# Nanobody design against a Lactobacillus LysR family transcriptional regulator

Target, the regulator or possibly one domain of it: MNFKQLNYFLVVAEEGQITSAAKRLFVGQPALSYQLKQLEEELGAKLFIRQPYGIELTEAGKKLRDYAGQILTLAKNVQTEITELDRGDSFCGHDRHGRRGSGQSQRDRDQ

Starting nanobody, numbered sequentially along the chain: QVQLQESGGGLVQAGGSLRLSCAASGNISRYDAMGWYRQAPGKEREFVAAILIVNVTHYADSVKGRFTISRDNAKNTVYLQMNSLKPEDTAVYYCASGRGGYWGQGTQVTVSS

Modelled complex:
């Protein structure tokens, strides 16, 4: 299970169609479908139900949607916070660390 | 609604480098992917590169190893570093958002031999 698969899953869940999700993700439909199948195999559960009008989530899919959103948010926040520390340290001092200003100014709070 | 503004295009000799920038306005959701397409005269628009919410990247085979997509979340800006440019890379380069399907106006890149 990886961030690419979780991102693919969430976009498919929101769009309700593989075609529009593939366009939104800048990826081909076969590659998108393959990654979602790999995710289902790893979790041991189907995440989607195919319908004539599109795709719906299974109960497992609904549970994954909630967790995947939190996982990706935390991953984005960590990347942002580490980038902010490095940029601050690089430009502000003769030492690369110890600057208090970088530690509390979390510009991208969790919201 | 997202507005996209490209910059950094120009004329460069084969083997040279350019860096394109795409400044996005408005809030981009955490699920948005950002990408670059290009269109040469008389050809269909083709995918170049994309970057997802946690910096997962995709590249067209024709640019792998030469082009690098990146983003600065603090500036809400996406970059395309283009190295080892070839005349075949000559095109108008468009920035695009995944969500909403927004496009920039394009920036011309011309690679001379």
């Amino acid at each position: 299970m990886n961030f690419k698969q979780l991102n693919y899953f969430l976009v498919v869940a929101e769009e309700g169609q593989i075609t529009s999700a593939a366009k939104r993700l800048f990826v081909g439909q076969p590659a998108l479908s393959y990654q979602l199948k790999q995710l289902e195999e790893e979790l041991g559960a189907k995440l989607f139900i195919r319908q004539p009008y599109g795709i719906e989530l299974t109960e497992a899919g609904k549970k994954l949607r909630d967790y995947a959103g939190q996982i990706l948010t935390l991953a984005k926040n960590v990347q942002t916070e580490i980038t902010e520390l490095d940029r601050g340290d690089s430009f502000c001092g003769h030492d690369r660390h110890g600057r208090r200003g970088s530690g509390q100014s979390q510009r991208d709070r969790d919201q | 609604q997202v507005q996209l503004q490209e910059s950094g295009g120009g004329l460069v000799q084969a083997g040279g480098s350019l860096r394109l920038s795409c400044a996005a306005s408005g809030n981009i959701s955490r699920y948005d992917a950002m990408g670059w397409y290009r269109q040469a005269p008389g050809k269909e628009r083709e995918f170049v590169a994309a970057i997802l919410i946690v910096n997962v990247t995709h590249y067209a085979d024709s640019v792998k190893g030469r082009f690098t997509i990146s983003r600065d979340n603090a500036k809400n800006t996406v970059y395309l570093q283009m190295n080892s440019l070839k005349p075949e890379d000559t095109a108008v380069y468009y920035c695009a958002s995944g969500r909403g399907g927004y496009w920039g106006q394009g920036t011309q890149v011309t690679v001379s031999s």

All structures and binding effects here are model predictions, and experiments might show otherwise.

## Round 1: Y31D

Y31D sent computed binding sharply down. In the starting design, Y31 of CDR1 had packed against target L10; with aspartate, no reliable pose was found. A negative charge may be unwelcome beside that leucine and the target's acidic E14.

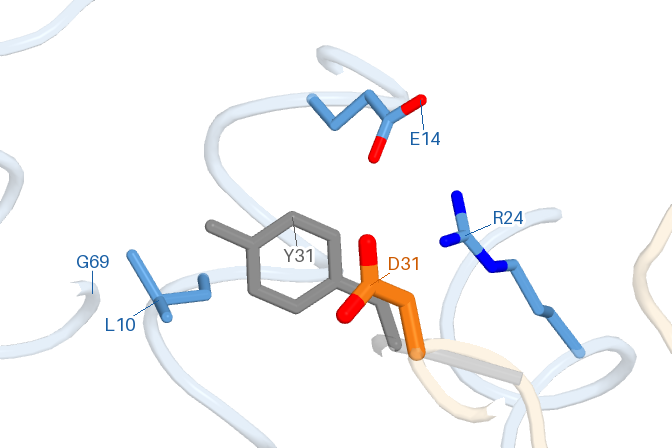
Y31D laid onto the earlier pose near target L10, E14 and R24, with the old side chain gray, the new one orange and target residues blue. In every panel, a dashed line is a polar contact in that particular model; only those that persist from model to model count as bonds in the text.

## Round 2: R30I + R99K

With R30I + R99K, computed binding went up, making this the template, the best design so far. In CDR1, R30 had grazed target K76, whereas I30 made no lasting contact. In CDR3, K99 kept the arginine's salt bridge to target E14 and its position against R24.

Binder Y31 replaced I53 against target K76, and binder K75 no longer sat close to target R87. Less repulsion between positive charges may have helped, though neither swap was tested alone.

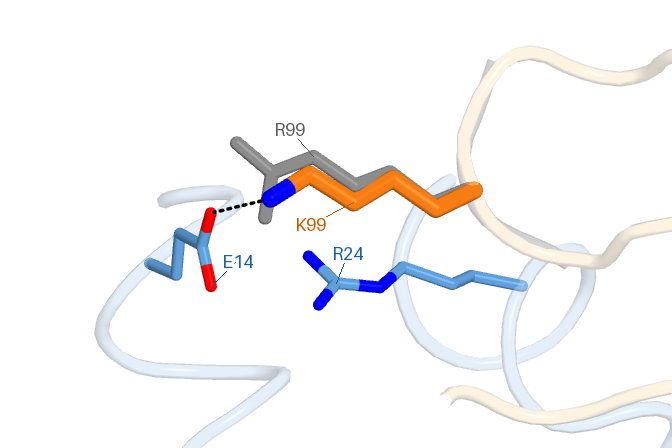
R99K beside target E14 and R24.

## Round 3: L52T + N55H

Computed binding fell steeply with L52T + N55H, both in CDR2. L52 had rested on target L25, but the smaller, polar threonine only brushed N7. Position 55 stayed at the edge of target Q79. The pose shifted and binder I53 left target N7 and L72, so lost hydrophobic packing is a plausible cause.

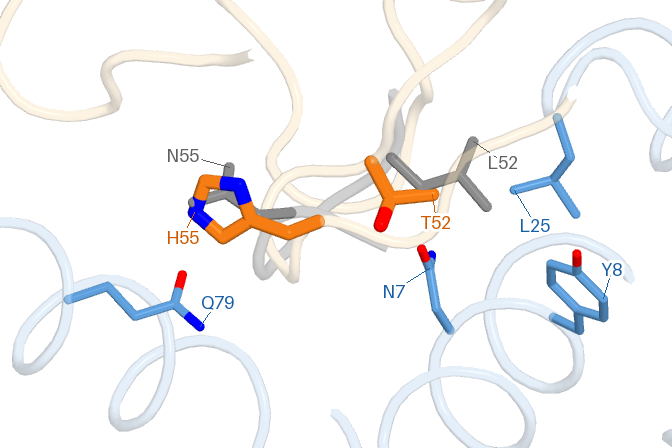
L52T + N55H with target N7, Y8, L25 and Q79.

## Round 4: V56A + G98A

V56A + G98A lowered computed binding. A56 in CDR2 still lay against target K4, and A98 in CDR3 pressed on target R24 and F26, which glycine had only skimmed. However, the binder moved, separating its L52 from target L25 and its K99 from R24. That rearrangement may have outweighed the added packing.

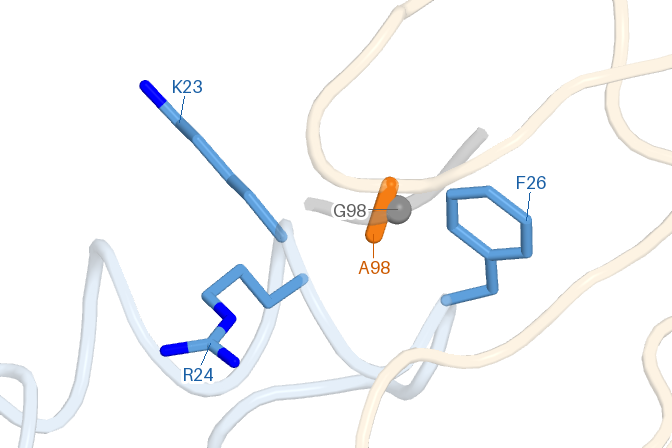
G98A beside target K23, R24 and F26.

## Round 5: L52K

L52K brought a large drop in computed binding. The template's leucine had packed on target L25, and the lysine variant had no dependable pose. Burying a charge against this hydrophobic surface was probably too costly.

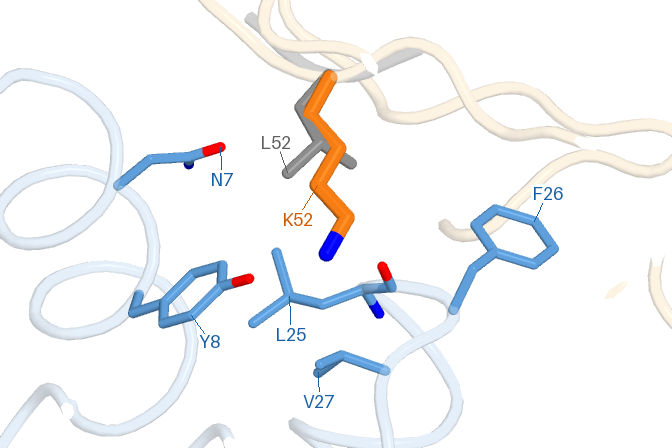
L52K laid onto the earlier pose near target N7, Y8, L25, F26 and V27.

## Round 6: S97I

After S97I in CDR3, computed binding went down. Like serine, isoleucine hardly reached target F26, so its bulk added no packing there. The pose shifted, taking binder Y31 from target K76 to L10 and bringing binder A33 onto L25 and L52 onto N7. These contacts do not clearly explain the decline.

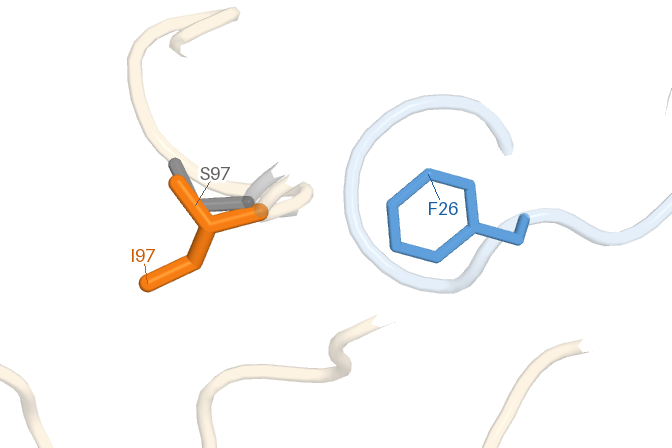
S97I next to target F26.

## Round 7: A33Q + G35E

The CDR1 pair A33Q + G35E cut computed binding heavily. A33 had packed against target F26, with G35 just within its reach, and the variant could not be placed with confidence. Longer, polar side chains may suit the space around that aromatic ring poorly. The template stayed unchanged.

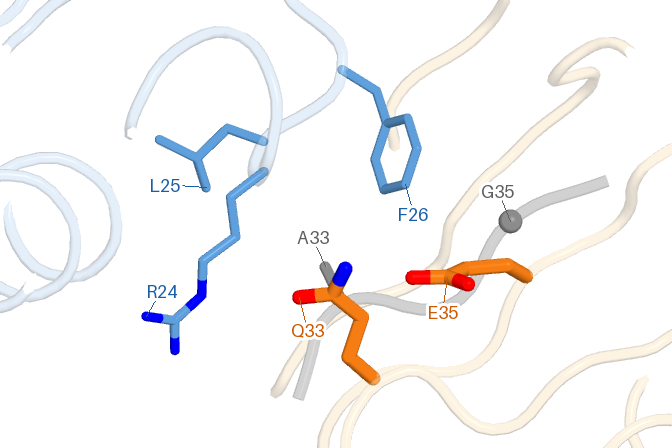
A33Q + G35E with target R24, L25 and F26.

## Round 8: A33F + V54A

Computed binding rose sharply with A33F + V54A, which became the template. Where A33 had touched target F26, the phenylalanine spread across V11, R24 and L25. In CDR2, A54 gave up valine's packing on target A75 and Q79 but kept F3 and the backbone hydrogen bond to Q79.

Binder D32 also gained a salt bridge to target K76, and I53 a backbone hydrogen bond to N7. The ring's broader hydrophobic contact could explain the gain, but this round did not separate the swaps.

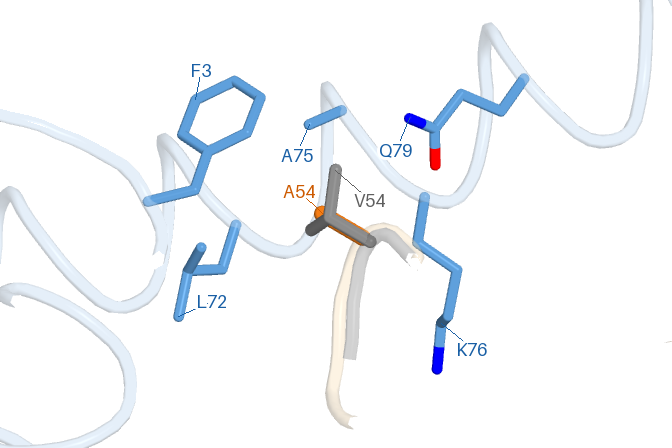
V54A among target F3, L72, A75, K76 and Q79.

## Round 9: I53Y + V56T

I53Y + V56T drove computed binding far down. In the template's CDR2, I53 had packed on target L72 and hydrogen-bonded through its backbone to N7, while V56 covered F3 and K4. No credible pose remained. Tyrosine may have been too bulky, threonine too polar, or both.

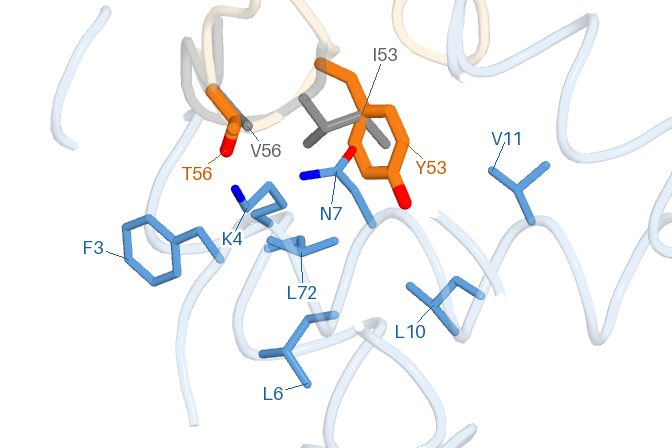
I53Y + V56T laid onto the earlier pose near target F3, K4, N7, L10, V11 and L72.

## Round 10: A50I + G98Q

A50I + G98Q left computed binding about level, and neither was carried forward. I50 in CDR2 packed on target F26 as alanine had. Unlike glycine, Q98 lay against target R24 and hydrogen-bonded to its side chain and backbone. But the pose shifted, parting binder D32 from target K76 and binder F33 from L25, so gains and losses may have cancelled.

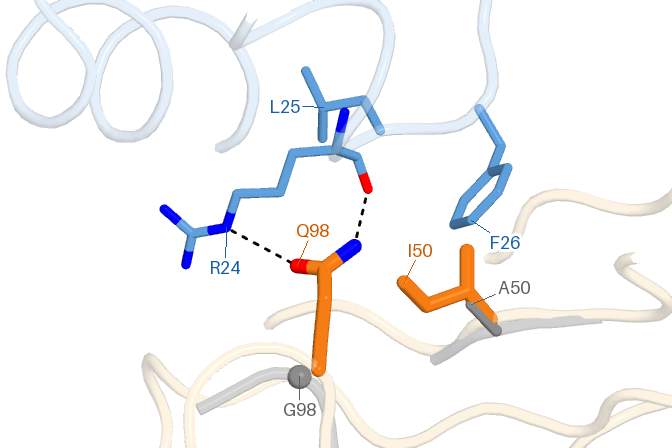
A50I + G98Q with target R24, L25 and F26, the old binder laid onto the new pose.

## Round 11: F33V + L52Y

Computed binding declined with F33V + L52Y. V33 touched target L25 and F26 but lacked the ring's reach to V11 and R24. Y52 kept leucine's contacts, adding target Y8 and a hydrogen bond to the L25 backbone. Binder D32 lost its salt bridge to target K76. The tyrosine's gains apparently did not cover the losses.

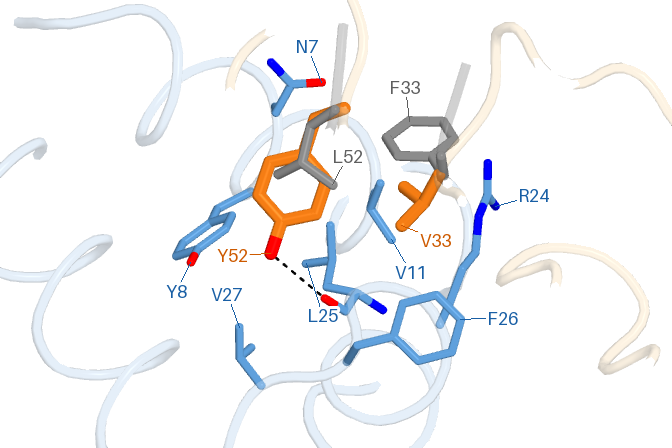
F33V + L52Y with target N7, Y8, V11, R24, L25 and F26.

## Round 12: Y59F

Y59F made essentially no difference to computed binding and was not kept. Neither residue at this CDR2 position stayed in contact with the target, so removing the hydroxyl presumably cost the interface nothing.

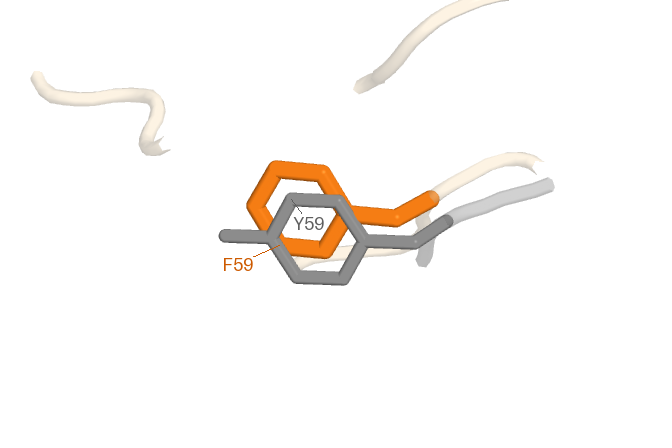
Y59F, with no target residue close enough to draw.

## Round 13: G35D

With G35D, computed binding plunged. Glycine had sat at the fringe of target F26, and aspartate left no trustworthy pose. Together with the G35E variant in round 7, this suggests that an acidic side chain fits badly here, through its charge, its size or both.

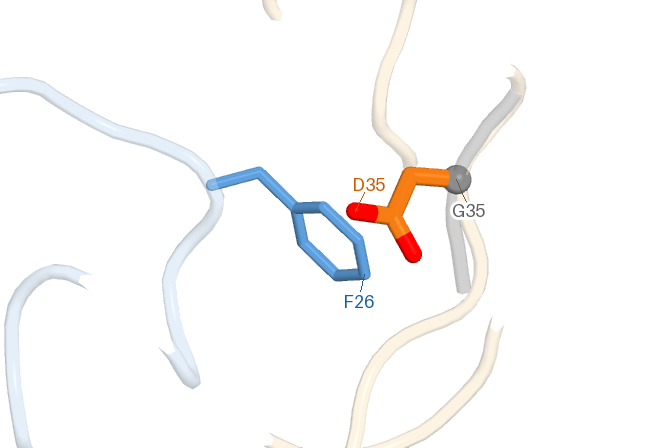
G35D laid onto the earlier pose beside target F26.

## Round 14: F33A + N55D

F33A + N55D took computed binding down by a wide margin. A33 reached only target F26, abandoning V11, R24 and L25, while D55 grazed Q79 as asparagine had. Binder D32 lost its salt bridge to target K76, and binder N73 its hydrogen bond to T80. The missing ring seemed the likelier cause, though the added charge could have contributed.

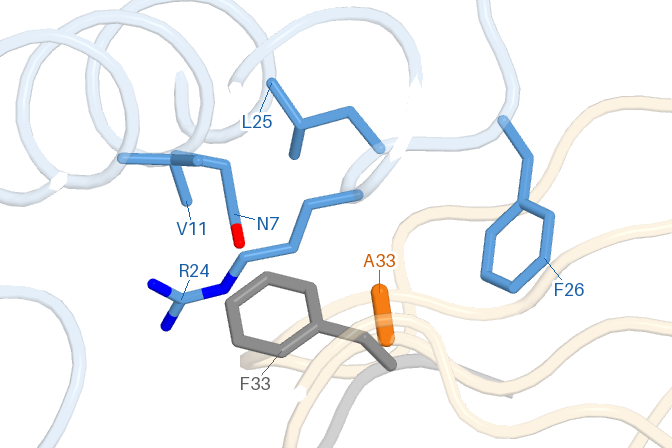
F33A with target N7, V11, R24, L25 and F26.

## Round 15: Y31L

Y31L raised computed binding and was adopted into the template. By this stage the tyrosine had no persistent target contact, and leucine made none either. The only contact change was the loss of binder N73's hydrogen bond to target T80, which does not account for the gain.

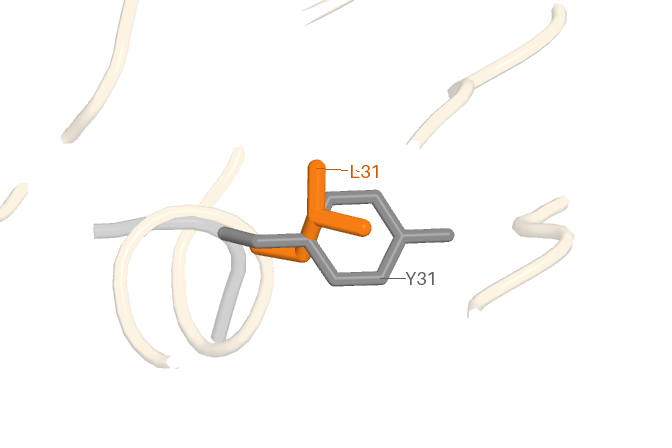
Y31L, with no target residue near enough to draw.

## Round 16: G98D

A steep fall in computed binding followed G98D. Aspartate formed a salt bridge with target R24, which glycine had scarcely met, but the pose shifted. Binder F33, A50 and L52 came away from target V11, F26 and L25, respectively. The new charge pair, even with added packing around target K76, seems to have been a poor trade for those hydrophobic contacts.

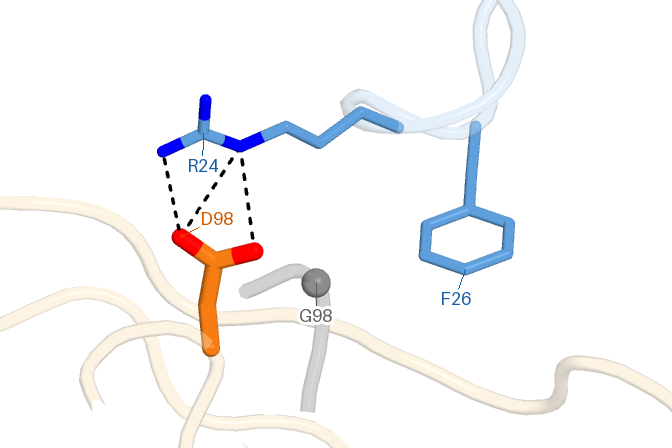
G98D beside target R24 and F26.

## Round 17: F33A

On its own, F33A pushed computed binding far down. Contact with target V11, R24 and L25 again gave way to F26 alone, and binder D32 lost target K76. A salt bridge from binder K99 to target E14 did not compensate. This isolated the phenylalanine's value and suggests that it was central to the gain in round 8.

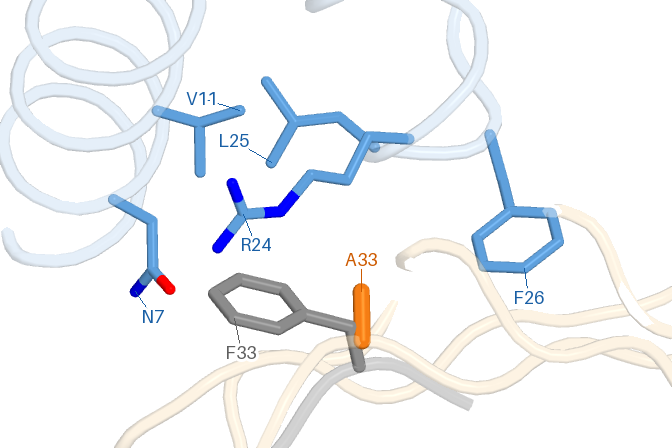
F33A with target N7, V11, R24, L25 and F26.

## The final design and what the target wants

The best design came from round 15 and carried R30I + Y31L + A33F + V54A + R99K. Its computed binding was far above that of the start, and its interface was predicted with confidence.

Final sequence: QVQLQESGGGLVQAGGSLRLSCAASGNISILDFMGWYRQAPGKEREFVAAILIANVTHYADSVKGRFTISRDNAKNTVYLQMNSLKPEDTAVYYCASGKGGYWGQGTQVTVSS

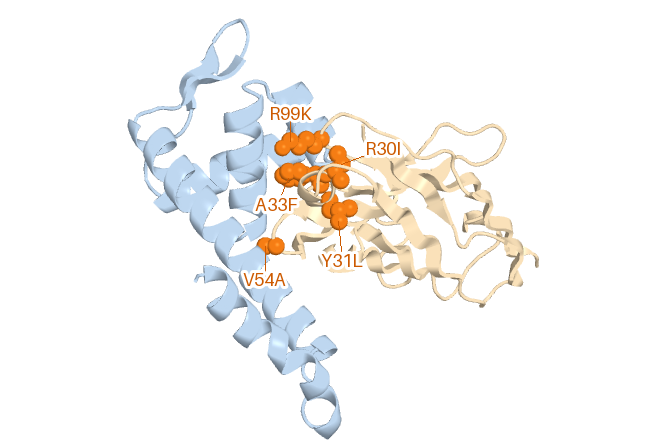
The final complex, with the target pale blue, the binder pale orange and side chains that differ from the start as orange spheres.

The predictions favored a largely hydrophobic interface, most clearly a phenylalanine at binder position 33 spanning target V11, R24 and L25. Target F26 was covered by the binder's framework aromatics Y37 and F47, along with A50 and H58. In CDR2, the best design placed aliphatic side chains along the target's helices: L52 on N7, Y8 and L25, I53 on L72, A54 on F3, and V56 on F3 and K4.

Polar contacts completed the fit. The backbones of binder I53 and A54 hydrogen-bonded to target N7 and Q79, and binder H58 to the backbone of target L25. Acidic binder residues D32 and D72 paired with target K76 and R87.

The predictions argued against shrinking binder residue 33, and against aspartate at 31, 35 or 98 or lysine at 52. They favored leucine at 31 and retaining glycine at 35 and 98; every variant with a larger residue at 98 shifted the pose without improving computed binding. Overall, they favored preserving the packing around target V11, L25 and F26 over adding polar contacts that displaced it.